Q: The target is a thioredoxin-dependent peroxiredoxin from an Acholeplasmataceae bacterium: MLKIGDKVQDFKLFDYSGNIHTLSEYLGKKIVIYFYPKDNTPGCTRQACDFRDNFHEIKRLNVVLFGISADGAKSHERFSNKFNLPFTLLSDEDNKVATYFGAYGDKKVFGKKTVGIIRSTYIIDEKGIIEQIWHPANASKNVLEVVNYLNK

The starting design is a 72-residue minibinder: QKKLTPEQLEILYDLIENGEEMLENYPKESIQELKQQPLDVIYQAFREYFKEHGTDEELEEMFEAFKKWRLQ

Computed backbone of the complex, before any changes:
């Protein structure tokens, strides 16, 4: 599980157009990565739309934003088009990147133990070092937390 | 009249999606108000969620778990 101060190991994931995004391509800018359980669910939609509604500010601050889930390209494309998401969604279909970050693991749902994506948000500095973590992240509050953090 | 409020739906669906860790993010009284809603109202919210995001089996398992959990 990654902690504040850890250097993020390089990784690559595909967007829904088939383009490869490698973390190291974006060094020199702060990077916001958020992991969410599943496209088109209420909490994930709320968070994605809140990021959309604040994207102008995030872009003005020279910050790169990625949403990551285990959904495939077709699901991401539909989700992005339905809600007019201006930022990139990346597919982590085997949950390997999420596991590396610590965003895939044990959780309890109404007393029942299960394993899955833990909604989480990471801010990576210009050198690839974790500087802020929300784990778990609240779907309705996290975008404001991120924007407020970035404006400090 | 027969529906959860938007706030109650957000809490319920956040718990379904992310688990009990999310309880820390909501007022304790809001959690209690959700738990006290009639089971048929809560079941309808489960049906709406799983109609789009799951299976009938997942719906029934999760609703049974909710019924036990709310008594704690």
């Amino acid at each position: 599980m990654l902690k504040i101060g850890d250097k993020v190991q390089d990784f690559k994931l595909f967007d829904y157009s088939g383009n490869i995004h490698t973390l190291s391509e974006y060094l020199g800018k702060k990077i916001v990565i958020y992991f969410y359980p599943k496209d088109n669910t209420p909490g994930c939609t709320r968070q994605a739309c809140d990021f959309r509604d604040n994207f102008h500010e995030i872009k003005r601050l020279n910050v790169v934003l990625f949403g990551i889930s285990a959904d495939g390209a077709k699901s991401h494309e539909r989700f992005s088009n339905k809600f007019n998401l201006p930022f990139t969604l990346l597919s982590d279909e085997d949950n390997k990147v999420a596991t590396y970050f610590g965003a895939y693991g044990d959780k309890k749902v109404f007393g029942k133990k299960t394993v899955g994506i833990i909604r989480s948000t990471y801010i990576i500095d210009e050198k690839g070092i974790i500087e802020q973590i929300w784990h778990p992240a609240n779907a309705s509050k996290n975008v404001l937390e991120v924007v407020n953090y970035l404006n400090k | 009249q027969k529906k959860l409020t938007p706030e109650q739906l957000e809490i319920l669906y956040d718990l379904i999606e992310n688990g009990e860790e999310m309880l820390e993010n909501y007022p304790k009284e809001s959690i209690q108000e959700l738990k006290q809603q009639p089971l048929d109202v809560i079941y309808q919210a489960f049906r709406e969620y799983f109609k789009e995001h799951g299976t009938d089996e997942e719906l029934e398992e999760m609703f049974e778990a909710f019924k036990k959990w709310r008594l704690q």

Where do they meet?

A: The site spans the target's stretch from P37 to R46, its K107 to K112 segment, I118 and R119, and the region from P136 to K141. All structures and binding changes here are computed predictions, not measurements.

Q: The first mutant is L12Q. Binder L12, in helix 1, only grazes target F110. What does the mutation do to predicted affinity?

A: Lowers it. Glutamine grazes F110 too, so the contacts don't explain the drop.

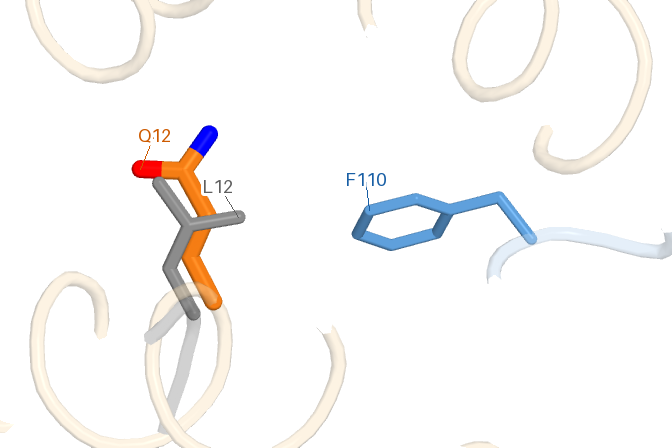
L12Q beside target F110, with the old side chain gray, the new one orange and target residues blue. Here and below, any dashes link polar atoms that lie close in one sampled model; the text goes by what most predictions agree on, which may be fewer bonds.

Q: Binder E17 hydrogen-bonds to target T41 and the G43 backbone, bonds through its own backbone to K107, and forms a salt bridge with R119. Binder F66 rests against target F110. Is predicted binding worse or better with E17L/F66V?

A: Much worse, and the complex cannot be modelled reliably. Leucine lacks the carboxylate for that polar network, and valine offers less surface than phenylalanine. Either could be responsible.

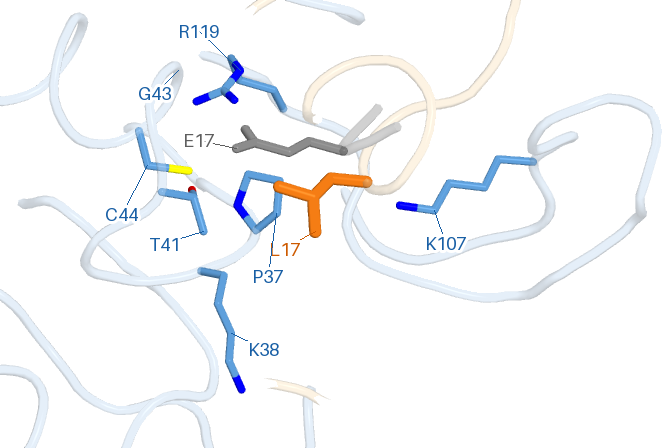
E17L with target T41, G43, K107 and R119.

Q: L12Y/F46I changes L12 along with binder F46, which lies against target F110 from helix 4. Does it cost us anything?

A: Yes, a great deal of predicted binding. Y12 settles against F110, but I46 has no consistent contact with the target. New hydrogen bonds appear elsewhere, to target N138 and the R119 backbone, so the binder may have shifted to a poorer fit.

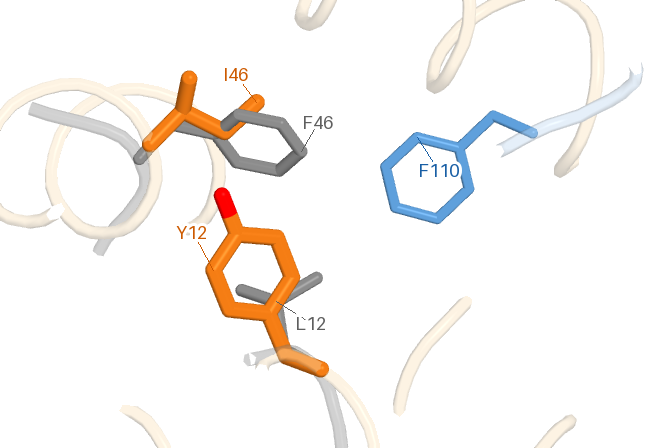
L12Y and F46I around target F110.

Q: Binder E20, in helix 2, pairs backbone to backbone with target K108, leans on K108 and F110, and hydrogen-bonds to the backbone of F110 and G111. How does E20L look, combined with L12A beside F110?

A: Very poor: predicted binding deteriorates sharply, with no trustworthy placement of the binder. Leucine cannot accept hydrogen bonds from the target's loop, a likely cause, though alanine at 12 may contribute.

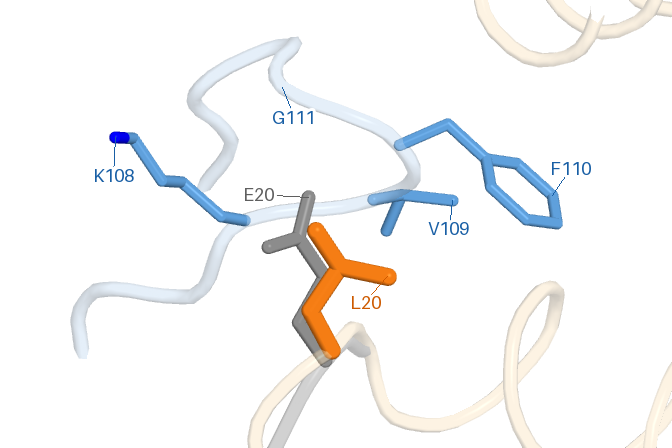
E20L with target K108, V109, F110 and G111.

Q: Binder M22 touches target P136, and binder Y49 covers target P42. Does M22K/Y49N improve predicted binding, or is it a liability?

A: It's a severe liability, leaving the binding mode uncertain. Both prolines lose a partner suited to their nonpolar rings, but the two effects can't be separated.

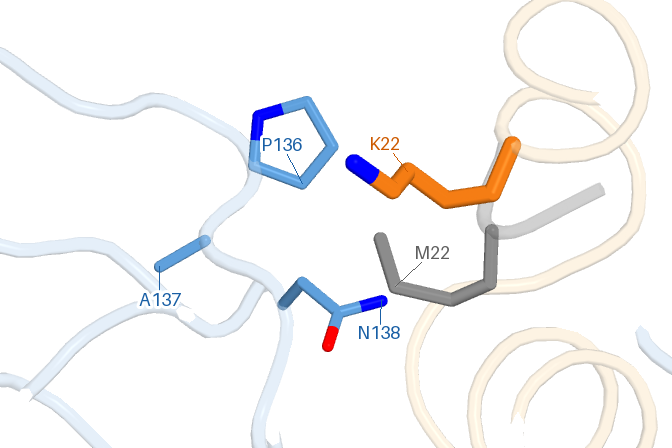
M22K near target P136, A137 and N138.

Q: E20R alone replaces the glutamate that holds the target's F110 loop. What does it do to modelled affinity?

A: Lowers it drastically, and no dependable complex emerges. Backbone NH groups need an acceptor, whereas arginine donates hydrogen bonds. It also brings positive charge to a lysine-rich segment, so repulsion is plausible.

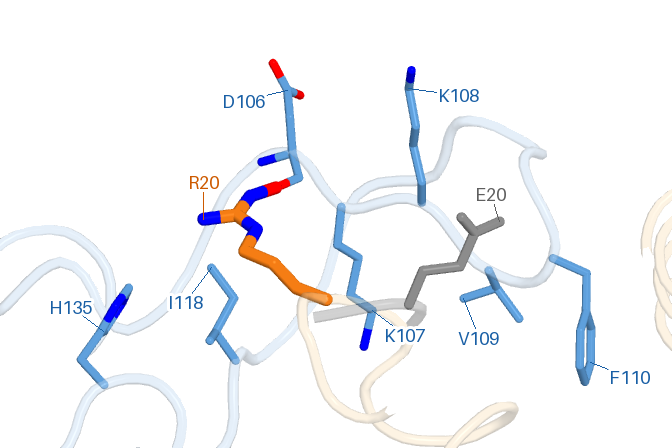
E20R with target K107, K108, V109 and F110.

Q: Binder L15 sits against target F110, and binder E21 just reaches target P136. Is predicted binding worse or better with L15Y/E21L?

A: Worse. Y15 contacts target V109 and F110 and bonds to the F110 backbone, while L21 rests on P136. However, binder E20 loses its hold on F110 and G111, which probably outweighs those additions.

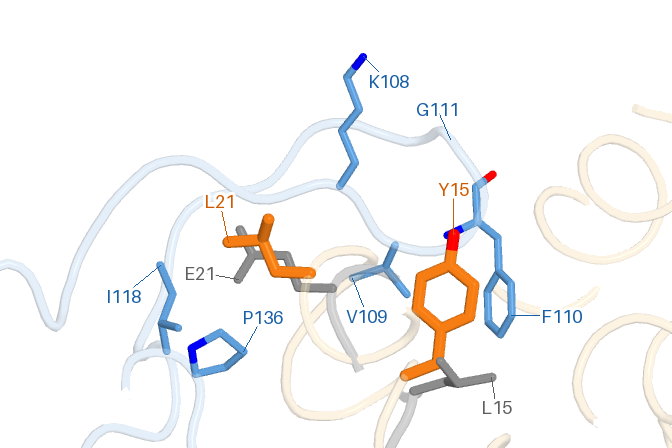
L15Y and E21L with target V109, F110, G111 and P136.

Q: E20R/Y26E pairs the same change at the F110 loop with one at Y26, a binder loop residue that brushes target N138. Is there a cost?

A: Yes, predicted binding is lost, though less than with E20R alone. R20 only skims target K108, and the bonds to the loop are gone. E26 still just brushes N138. Its negative charge might partly offset the arginine, but the contacts don't explain the milder loss.

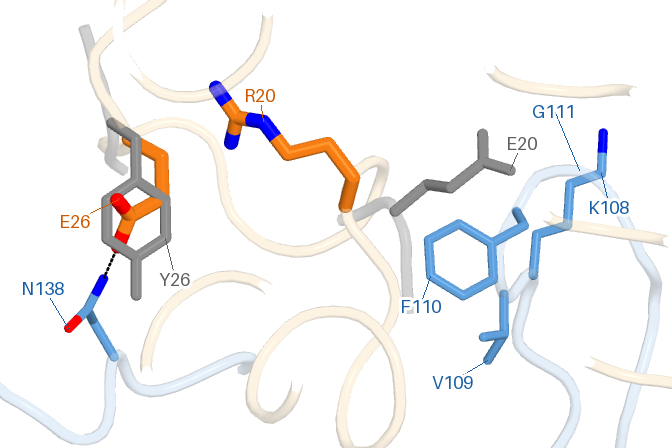
E20R and Y26E with target K108, F110, G111 and N138.

Q: Binder N25 makes a backbone hydrogen bond to target K141, and binder A65 is at the fringe of target F110. How does N25D/A65N look?

A: Unremarkable, with predicted binding about unchanged. D25 bonds to target N138 instead, N65 stays peripheral, and binder E20 loses some contact with F110. These may be roughly even trades, so the starting design stays.

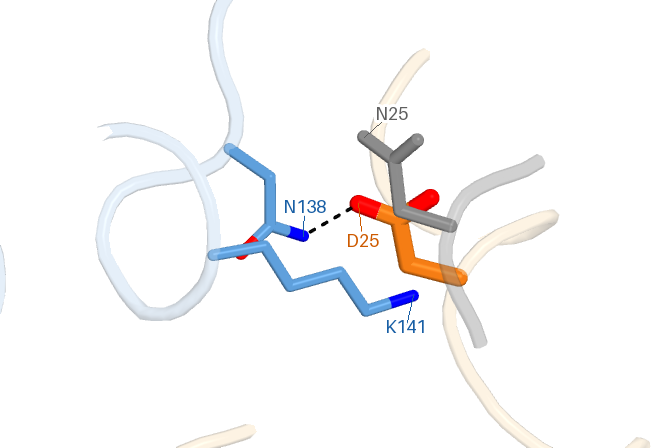
N25D with target N138 and K141.

Q: L12Q/E17K/F66Q changes two binder neighbours of target F110 and the glutamate paired with target R119. Is it an improvement or a liability?

A: A major predicted liability, with no credible bound arrangement. Lysine would face a like charge in R119, and the surroundings of F110 become more polar. L12Q is already unfavourable alone, so the blame is probably shared.

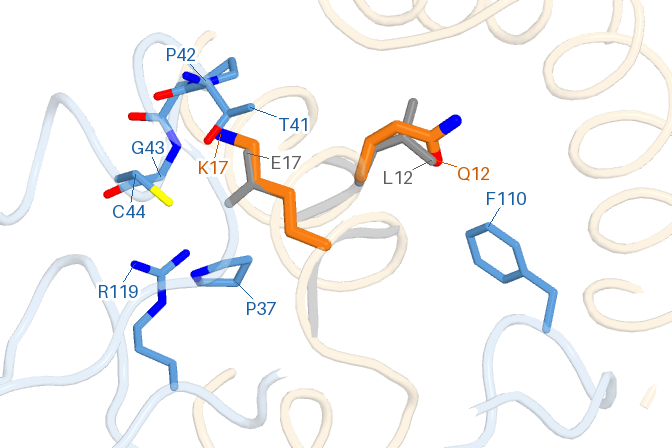
E17K and L12Q, laid onto the earlier design's pose, with target T41, G43, F110 and R119.

Q: Binder N18 lightly touches target P37, K107 and R119, while binder F46 meets F110. What does N18Q/F46W do to predicted affinity?

A: Lowers it. Q18 bonds to the backbone of target I117 and R119 and lies along I118 and R119, and W46 keeps the F110 contact. These contacts don't account for the loss, though either larger side chain could strain the fit.

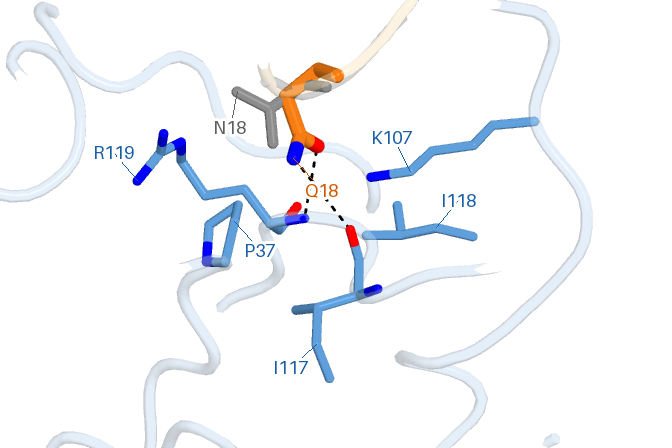
N18Q with target P37, K107, I117, I118 and R119.

Q: E20D shortens the acid bonded to the target's F110 and G111 backbone. Is predicted binding worse or better?

A: Better, and this becomes the best design so far. D20 keeps the bonds to K108, F110 and G111 and adds contact with V109. Binder L12 now meets target F110, N18 bonds to R119 and A65 reaches K112, although binder E10 lets go of target S140. The shorter side chain probably holds the loop closer with the same chemistry.

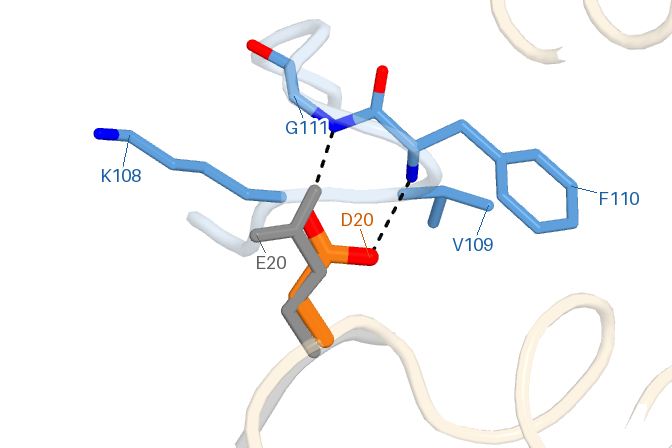
E20D with target K108, V109, F110 and G111.

Q: In that design, binder N18 hydrogen-bonds to target R119, and binder E24 has no lasting target contact. Does N18D/E24P cost us anything?

A: No, it gains a lot of predicted binding, and both mutations join the best design so far. D18 forms a salt bridge with R119, and binder E17 adds a bond to the target's C44 backbone. A second acid at the arginine is the obvious explanation, but P24, still off the interface, might help by stiffening the binder. Neither is tested alone.

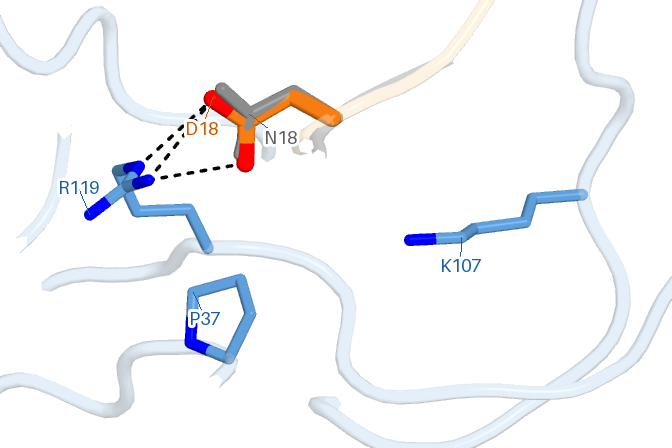
N18D with target P37, K107 and R119.

Q: L15F/D20E enlarges the binder leucine against target F110 and restores glutamate at the bonds to that loop. How does it look?

A: Poor; predicted binding deteriorates. F15 reaches target V109 as well as F110, but E20 loses contact with both, along with the bond to the F110 backbone. That fits a preference for aspartate, although the ring at 15 may also crowd the loop.

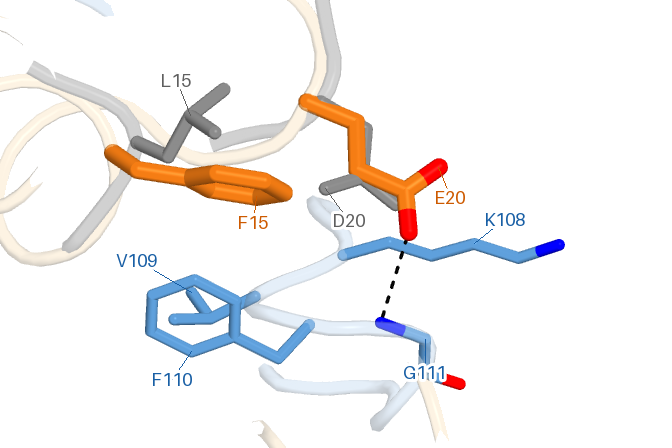
D20E and L15F with target K108, V109, F110 and G111.

Q: Binder E17 now ties together target T41, G43, C44 and R119. Binder E21 rests on target P136, and binder N25 grazes N138. Does E17K/E21Q/N25W help or hurt?

A: It hurts predicted binding badly. K17 touches target P37 and keeps the backbone bond to K107, but the carboxylate's network disappears, and binder Y13 and Y49 come off target P42. Q21 stays on P136, and W25 lies against N138 and K141. The charge reversal is the likeliest cause.

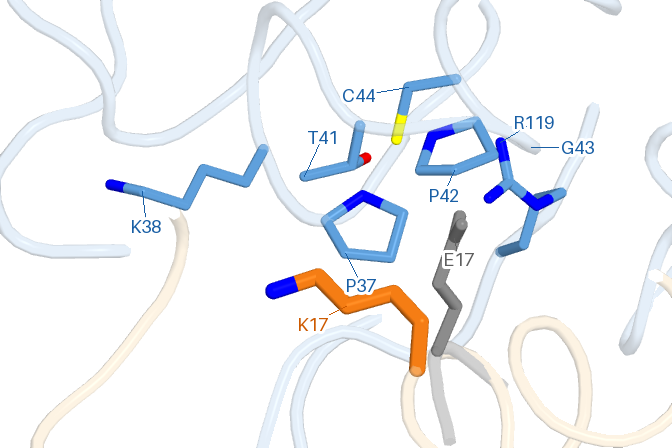
E17K with target P37, T41, G43, C44 and R119.

Q: Binder M22 contacts target P136, F46 contacts F110, and A65 contacts K112. What does M22Q/F46M/A65S do to predicted affinity?

A: Raises it, so all three enter the best design so far. Q22 hydrogen-bonds to target N138 and the A137 backbone, M46 stays against F110, and S65 makes only glancing contacts. Binder D14 takes over the salt bridge to target R46 from E10, which bonds to S140 again. Glutamine plausibly suits this polar edge and flexible methionine the aromatic ring, but the credit can't be divided.

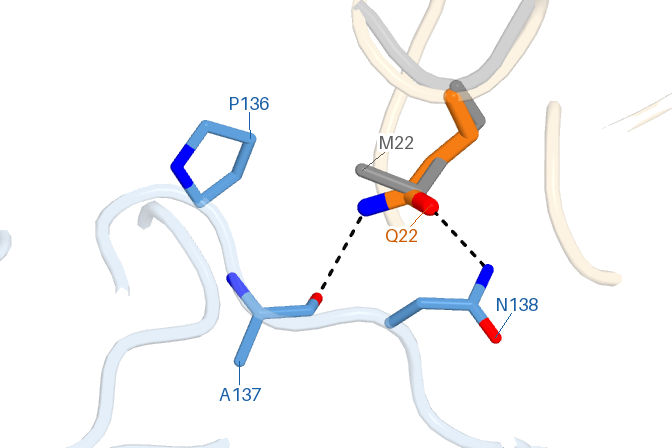
M22Q with target P136, A137 and N138.

Q: E17Y/H53S changes the glutamate at target R119 and binder H53, which lies over target N40 and T41 with a backbone bond to K38. Is predicted binding worse or better?

A: Far worse. Y17 rests against target P37, K38 and T41, but loses the salt bridge and the bonds to T41, G43 and C44. S53 keeps only its backbone bond. Ring contact seems a poor substitute for the carboxylate, and the smaller serine may add to the loss.

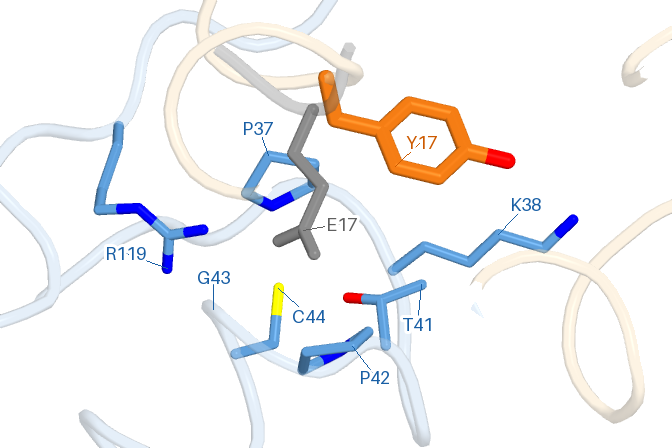
E17Y with target P37, K38, T41, G43, C44 and R119.

Q: Binder D14 pairs with target R46, D20 holds the F110 loop, and W69 flanks F110 itself. Does D14W/D20T/W69L carry a cost?

A: Yes, a heavy one in predicted binding. W14 trades its salt bridge for contact with target G43 and S140. T20 bonds to the K108 and F110 backbone but misses G111, and L69 still touches F110, with a smaller side chain. Removing two acids from a positively charged site is a likely reason.

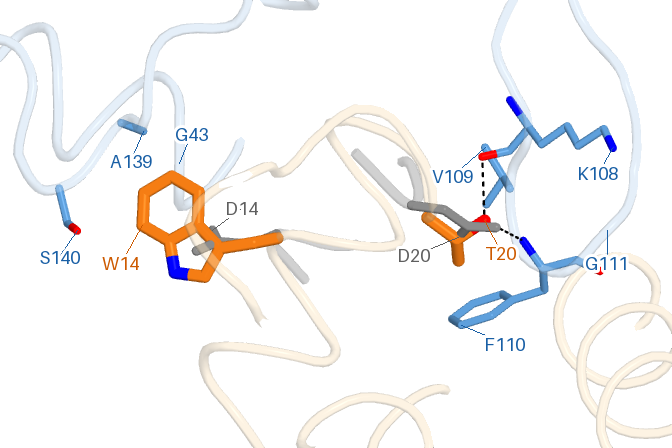
D20T and D14W with target G43, K108, F110, G111 and S140.

Q: Binder E10 leans on target R46 and hydrogen-bonds to S140. How does E10I look?

A: Unremarkable: predicted binding holds about steady, and the mutation is not kept. Isoleucine hardly reaches either residue, which suggests those contacts contribute little.

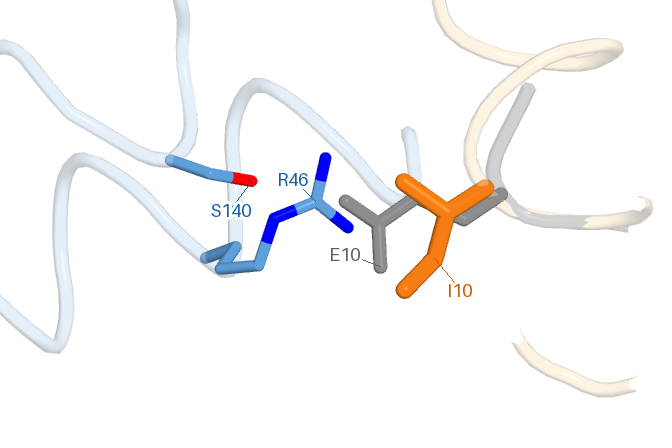
E10I with target R46 and S140.

Q: Which design comes out best overall?

A: The one carrying N18D/E20D/M22Q/E24P/F46M/A65S. It has a confidently modelled interface and is predicted to bind far better than the start: QKKLTPEQLEILYDLIEDGDEQLPNYPKESIQELKQQPLDVIYQAMREYFKEHGTDEELEEMFESFKKWRLQ

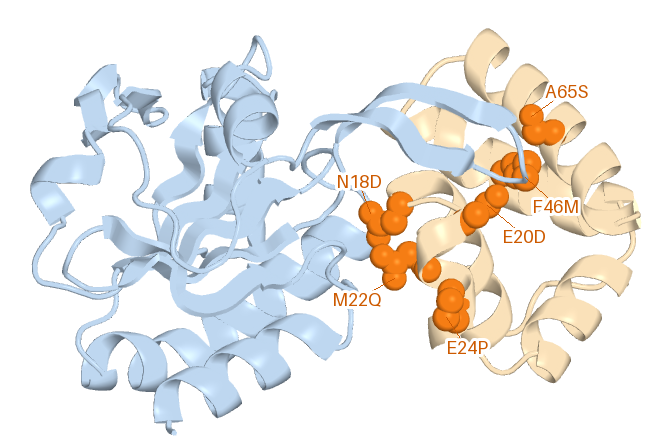
The final complex, with the target pale blue, the binder pale orange and side chains that differ from the start as orange spheres.

Q: What does this target want from a binder?

A: The predictions favor well-placed acids and a nonpolar cradle. At binder position 20, aspartate suits the backbone of the target's F110 loop better than glutamate, and arginine is disfavored. Those are the clearest lessons, since single mutations show them.

At binder 17, they favor glutamate, linking target T41, G43, C44 and R119. Every mutant replacing it fares far worse, though each has other changes too. The best design also has aspartate at 18 for target R119, aspartate at 14 for R46, and glutamine at 22 for A137 and N138.

Binder L15, I16, M46, M62, F66 and W69 cradle target F110, with leucine preferred to glutamine at nearby 12. Binder Y13 and Y49 cover target P42, and H53 covers N40 and T41. Position 10 appears tolerant.

The predictions argue against positive or nonpolar residues at 17 and 20, and against adding bulk around F110 just to gain contact, since mutants with larger rings at 12, 15 or 46 all fare worse.